# A nanobody against a YdhG-like protein

The target is a YdhG-like domain-containing protein from Gammaproteobacteria, and the sequence used may be one domain of it.

Target sequence: MSQQELDAWFAAVPVAQQSTLSALRELVKSLQSDVVEEFKWSRPCYSTARGLFCYLQSTRSHATLGFYHGASLVDPEDLLEGTGKEMRHVKVRDAAACASPAIKALLQQAASQ

Starting nanobody: EVQLVESGGGLVQAGGSLRLSCAASGSIVDIYQQGWYRQAPGKQRVVVASINVGGSTRYSNSVKGRFTISRDNAKNTVYLQMNSLKPEDTAVYYCWLLTKTGDLYWGQGTQVTVSS

The site pairs a loop, Leu73 to Asp78, with a helical face carrying Pro101, Ala102, Lys104, Ala105, Gln108 and Gln109. Ser72 and Arg88 also belong to it. All structures and binding effects here are computed estimates that have not been tested by experiment. Residues are numbered sequentially along each chain, not by an antibody scheme.

At the start, the binder's Tyr32 in CDR1 hydrogen-bonds to target Glu77 and rests on Pro101, while Arg58 in CDR2 forms a salt bridge with Asp78. The binder's CDR3 residues Trp96, Leu98 and Leu104, with framework Tyr37, cover the target's Val74, Pro76, Pro101 and Gln109. Each candidate is compared with the parent, the best design up to that point. All substitutions are in the binder.

## CDR1 and CDR3 between the loop and the helix

With Y32F + Q33E + L98G + D103E, predicted binding is much weaker. The candidate has no reliable pose, so only the old contacts offer clues. Phenylalanine lacks the hydroxyl that could bond to target Glu77, and glycine removes the side chain lying across Pro76 and Pro101. Glu33 also puts an acid near Glu77. Any of these could contribute.

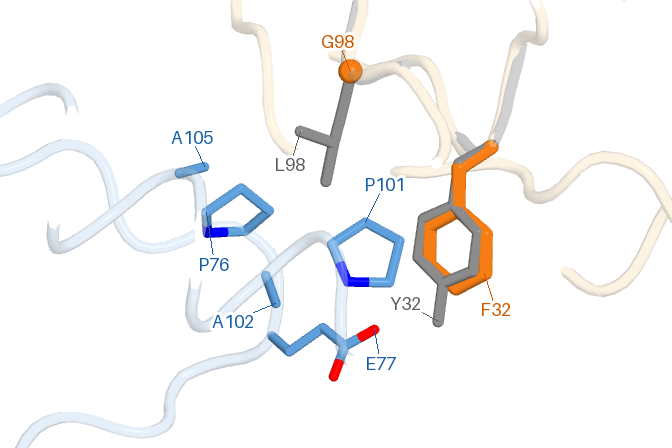
Y32F and L98G, overlaid on the parent's pose near target Pro76, Glu77 and Pro101, with old side chains gray, new ones orange and target residues blue. In every panel, a dashed line is a polar contact in that particular model; the text follows the consensus of the predictions, so the two can differ.

Q33K + T101S comes out ahead in the prediction and becomes the parent. The binder's Gln33 only brushed target Pro76 and Glu77, whereas Lys33 forms a salt bridge with Glu77. Binder Leu104 also picks up Pro76. Ser101, like the threonine before it, grazes target Lys104 and Gln108. The new charge pair is the likeliest explanation, though it is not tested alone.

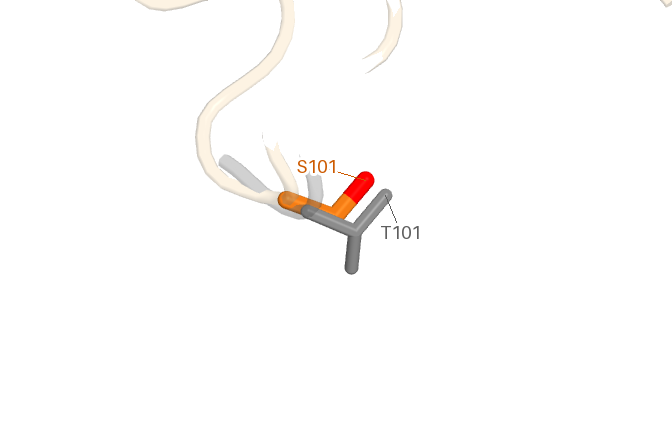
T101S, with no target residue close enough to be drawn.

Predicted affinity falls sharply for L98I + G102E, and no convincing pose emerges. Isoleucine branches closer to the backbone than leucine and may fit the two target prolines less well. Binder Gly102 lies lightly against target Pro101, Lys104, Ala105 and Gln108, where a side chain may have no room.

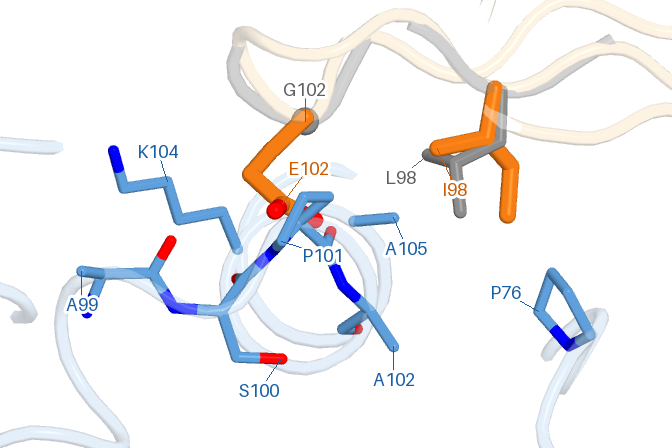
G102E and L98I, overlaid on the parent's pose near target Pro76, Pro101, Lys104 and Ala105.

T99L + K100E ranks better and is carried forward. Both CDR3 positions remain marginal contacts of target Pro101, but Glu100 now also approaches target Lys104. Replacing a positive charge with a negative one plausibly suits that neighbor, although no salt bridge forms. Binder Lys33 adds packing against Glu77, while Arg58 loses its salt bridge with Asp78.

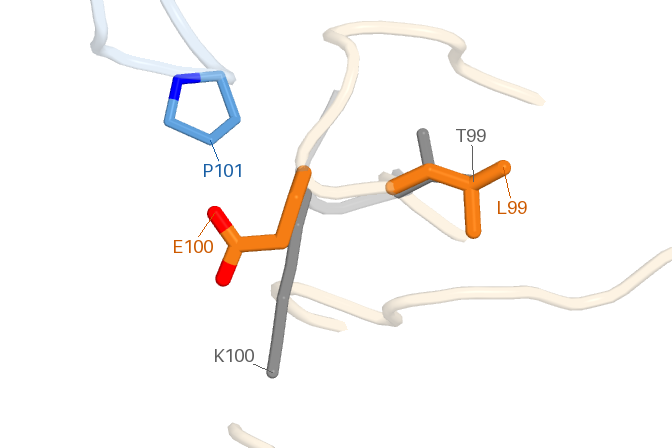
K100E and T99L beside target Pro101.

## CDR2 and the edge of the interface

The candidate V53S + R58D is inferior by the score. Position 53 has no lasting target contact in either form. Arg58 skimmed target Glu77, and Asp58 loses even that, perhaps because an acid is poorly suited to this acidic loop. Binder Lys33 stops packing against Glu77, although Tyr32 regains its hydrogen bond there and Leu98 its contact with Pro76.

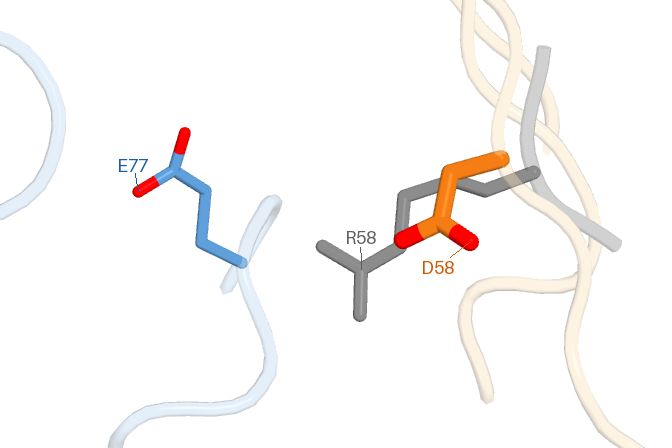
R58D beside target Glu77.

Q34E + N52S leaves predicted binding essentially unchanged, so the parent stays. Neither position touches the target consistently, before or after. The hydrogen bond from binder Tyr32 to Glu77 and the contact from Leu98 to Pro76 appear here too, with no net benefit.

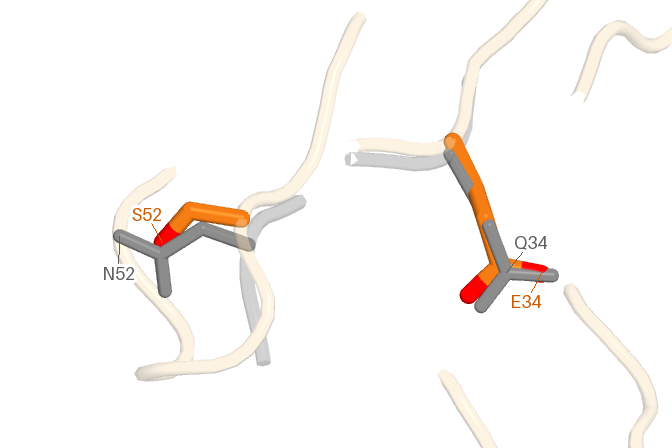
Q34E and N52S, with no target residue close enough to be drawn.

## CDR3 along the helix

L98Y + S101D + G102M + L104V falls far behind in the prediction and has no dependable pose. In the parent, Leu98 rests on target Pro101 and Ala102, the backbone of Ser101 bonds to Gln108, and Leu104 spans Val74, Pro76 and Ala105. Extra bulk at 98 and 102 may crowd the helix, while valine may be too short to span its patch.

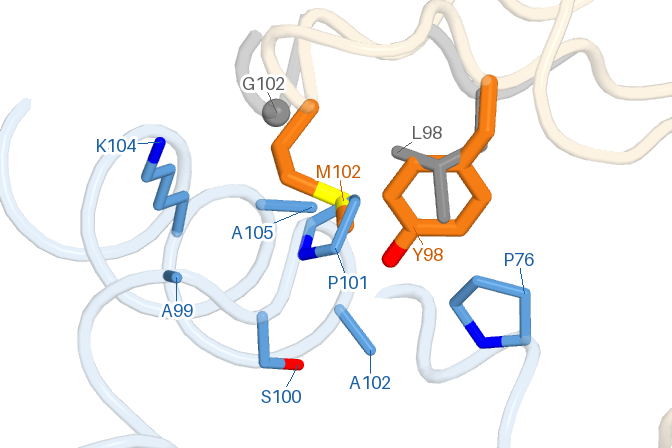
L98Y and G102M, overlaid on the parent's pose near target Pro76, Pro101, Ala102 and Ala105.

## The outer positions of CDR1 and CDR2

Predicted affinity rises with V29I + D30N + I31L + N52S, which becomes the parent. None of the four positions holds a lasting target contact in either design, so the contacts do not explain the gain. Removing the negative charge at 30 or subtly reshaping CDR1 might help, but both are conjecture.

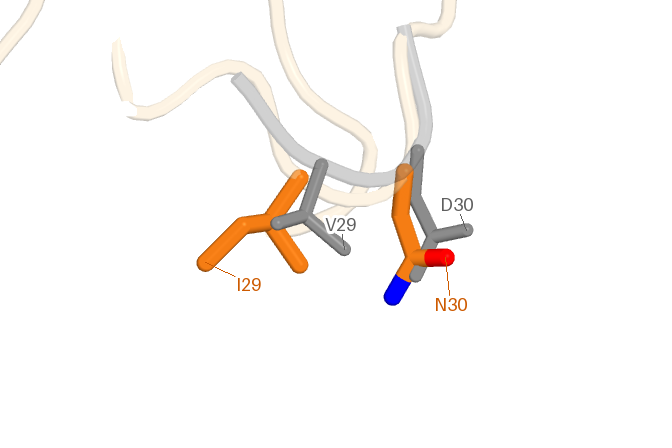
V29I and D30N, with no target residue close enough to be drawn.

## The patch around target Val74, Pro76 and Pro101

Y32L + L104F ranks much worse. Leu32 still sits on target Pro101. Phe104 keeps leucine's three partners, reaches Gln109 and makes a backbone hydrogen bond to Gln108, and framework Gln44 meets target Ala71. However, binder Val47 leaves Pro76, Trp106 leaves Val74, and Ser101 loses its bond to Gln108. The larger ring may gain its own contacts by displacing its neighbors.

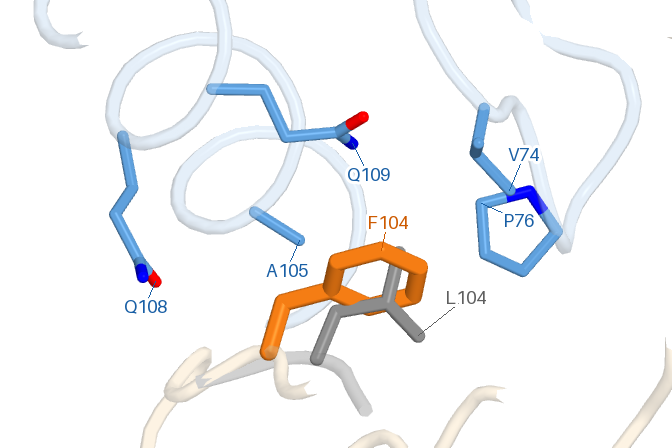
L104F among target Val74, Pro76, Ala105, Gln108 and Gln109.

For R58H + L98V + S101D + L104F, predicted binding is far weaker. His58 loses touch with the acidic loop, Val98 only skims target Pro101 and Ala105, and Asp101 lacks serine's backbone bond to Gln108. Phe104 trades Pro76 for Gln109. Binder Val47 and Trp106 again lose their packing, as does Lys33. Hydrogen bonds from binder Tyr32 and Asp103, and a contact between Trp96 and Val74, do not compensate.

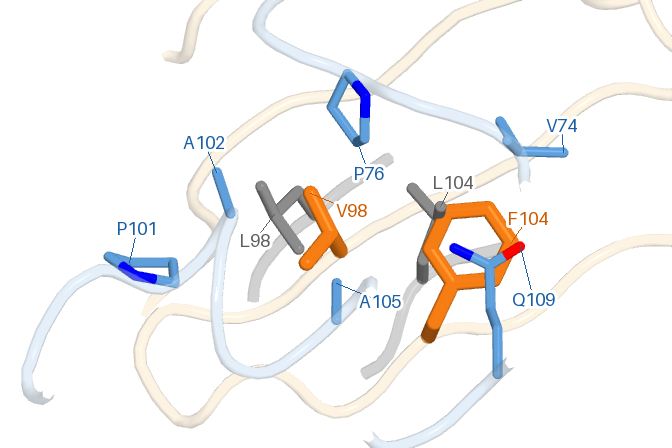
L104F and L98V near target Val74, Pro76, Pro101 and Ala105.

R58N + L98S + L99I + L104F is greatly inferior by the score, with no trustworthy pose. Small, polar serine is probably a poor replacement for the leucine covering target Pro101. The candidate also carries Phe104 and gives up the positive charge at 58, so the cause cannot be isolated.

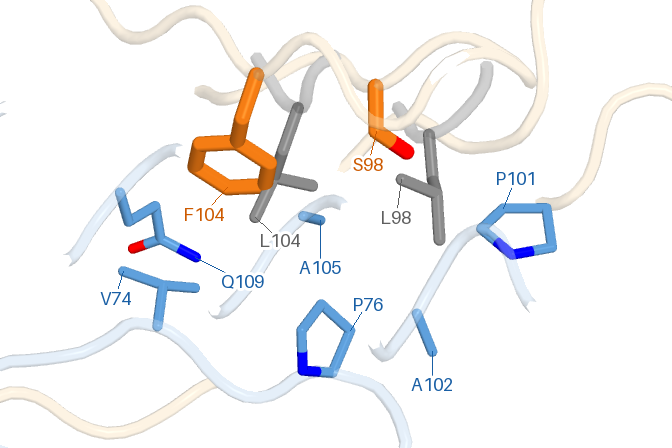
L104F and L98S near target Val74, Pro76, Pro101 and Ala105.

Y32W + L104I comes out about level in the prediction, and the parent is kept. Trp32 extends from target Pro101 to Glu77 and Ala102, while Ile104 retains leucine's partners and adds Gln109. Binder Leu98 reaches Pro76, and the backbone of Asp103 bonds to Gln108. A large aromatic at 32 and a leucine-sized residue at 104 appear tolerated, though the added contacts bring no advantage.

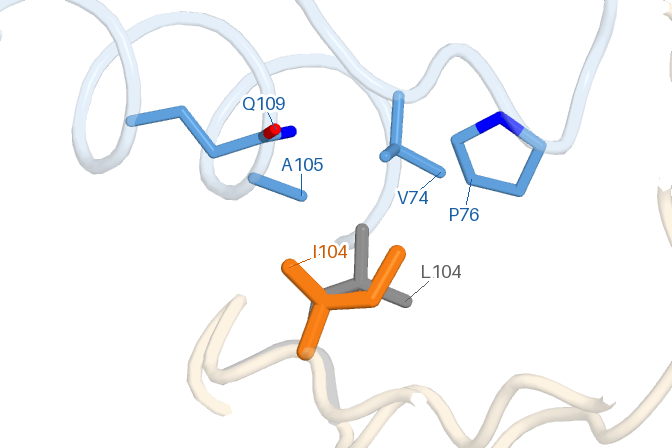
L104I among target Val74, Pro76, Ala105 and Gln109.

Predicted affinity drops steeply with Y32E + R58P + L99T + E100L, for which the pose is uncertain. Glu32 replaces the ring on target Pro101 with an acid close to Glu77. Proline may distort the backbone at 58, and Leu100 removes the negative charge near target Lys104.

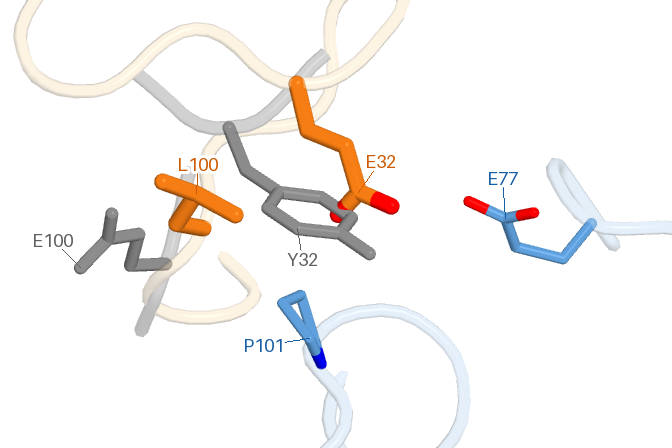
Y32E and E100L near target Glu77 and Pro101.

Y32Q + L104W also ranks far worse and yields no reliable pose. Glutamine offers target Pro101 no aromatic surface. Tryptophan is larger still than phenylalanine and may overfill the space that leucine occupies between Val74, Pro76 and Ala105.

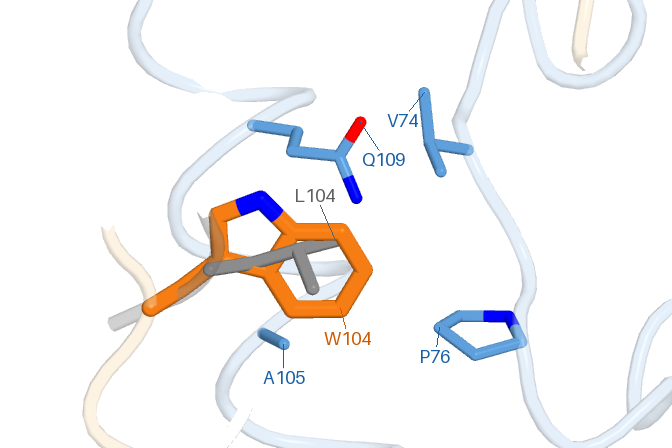
L104W near target Val74, Pro76, Ala105 and Gln109.

W96Y + E100Y comes out well behind in the prediction. Tyr96 still lies on target Pro76, Tyr100 packs against Pro101, and Leu98 gains Pro76, while Lys33 loses its packing on Glu77. These contacts hardly explain so large a drop. The smaller ring at 96 or the missing acid near target Lys104 may matter.

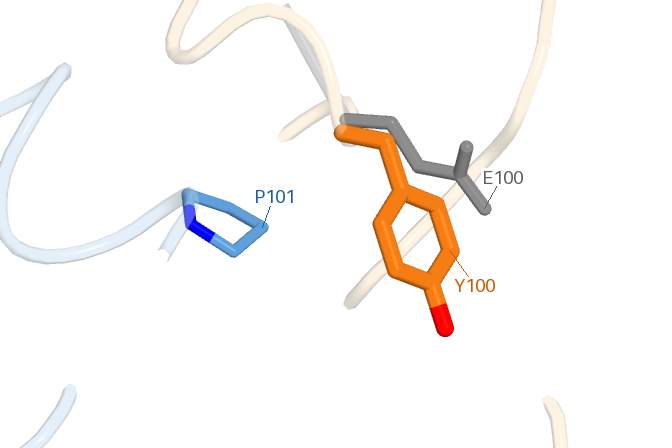
E100Y beside target Pro101.

## CDR3 against the start of the helix

With Y32E + G102R, predicted binding weakens greatly and no credible pose is found. Besides losing the ring on target Pro101, the binder must accommodate a long, positive side chain where glycine lay close to the helix and its Lys104.

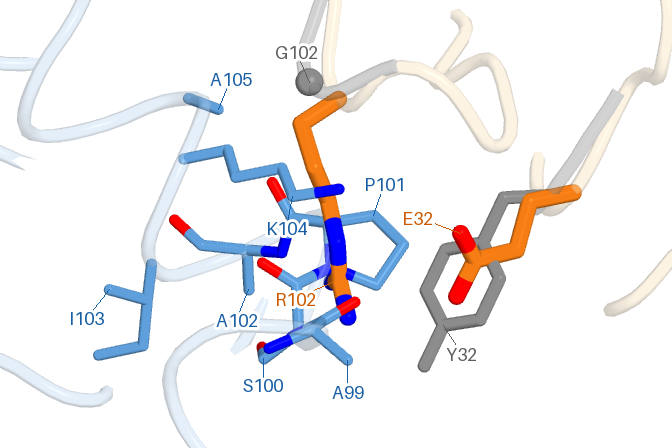
G102R and Y32E, overlaid on the parent's pose near target Pro101, Lys104 and Ala105.

G102Y + D103R is far inferior by the score, again without a settled pose. Binder Asp103 only grazed target Gln108, which points suspicion toward the bulky ring at 102. Reversing the charge at 103 could also be costly.

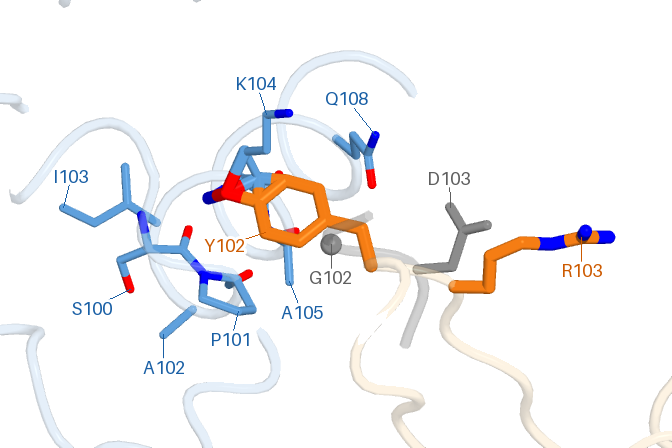
G102Y and D103R near target Pro101, Lys104, Ala105 and Gln108.

Predicted affinity falls a long way for R58K + W96L + L98A + G102R, which also lacks a dependable pose. Lysine preserves the charge at 58, but the side chains covering target Pro76 and Pro101 both shrink while position 102 grows. Lost packing and crowding are both plausible causes.

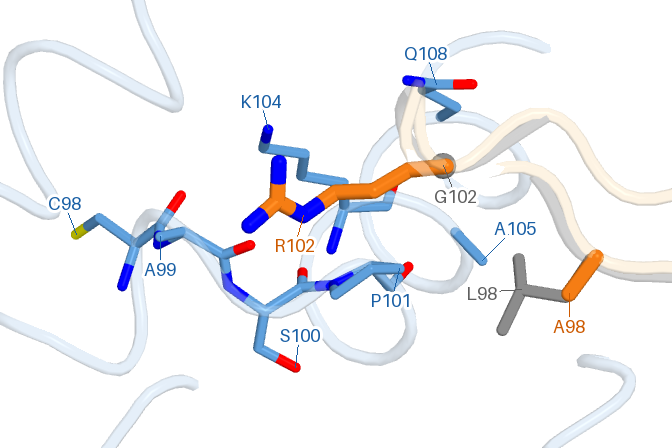
G102R and L98A, overlaid on the parent's pose near target Pro101, Lys104, Ala105 and Gln108.

## What the predictions favor at this site

The best design carries V29I + D30N + I31L + Q33K + N52S + T99L + K100E + T101S. It ranks far better than the start, and its interface is modeled with moderate confidence.

Final nanobody: EVQLVESGGGLVQAGGSLRLSCAASGSIINLYKQGWYRQAPGKQRVVVASISVGGSTRYSNSVKGRFTISRDNAKNTVYLQMNSLKPEDTAVYYCWLLLESGDLYWGQGTQVTVSS

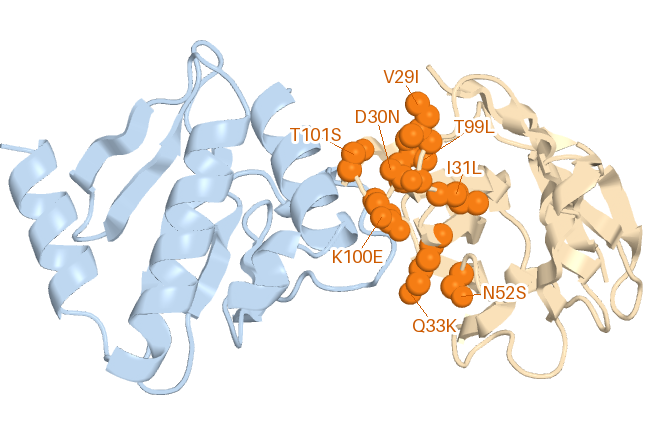
The final complex, with the target pale blue, the binder pale orange and side chains that differ from the start as orange spheres.

The predictions favor broad hydrophobic cover of the target loop. Binder Tyr37 and Trp106 meet Val74, Val47 and Trp96 meet Pro76, and Leu104 links both to Ala105. Target Pro101 is best covered by Leu98 and a large aromatic, tyrosine or tryptophan, at binder position 32.

Around this core, the favored binder has Lys33 paired with target Glu77, an acid at 100 near target Lys104, and Arg58 near the acidic loop. Hydrogen bonds run from binder Arg45 to the backbone of Ser72 and from the backbone of Ser101 to Gln108.

Because substitutions always come in groups, the cautions are inferences. Every candidate that replaces the binder's Trp96, Leu98 or Gly102 ranks far worse, as does every one with an aromatic at 104 or a nonaromatic residue at 32. The predictions favor keeping glycine against the helix, leucine or isoleucine at 104, and acids away from the target's Glu77 and Asp78.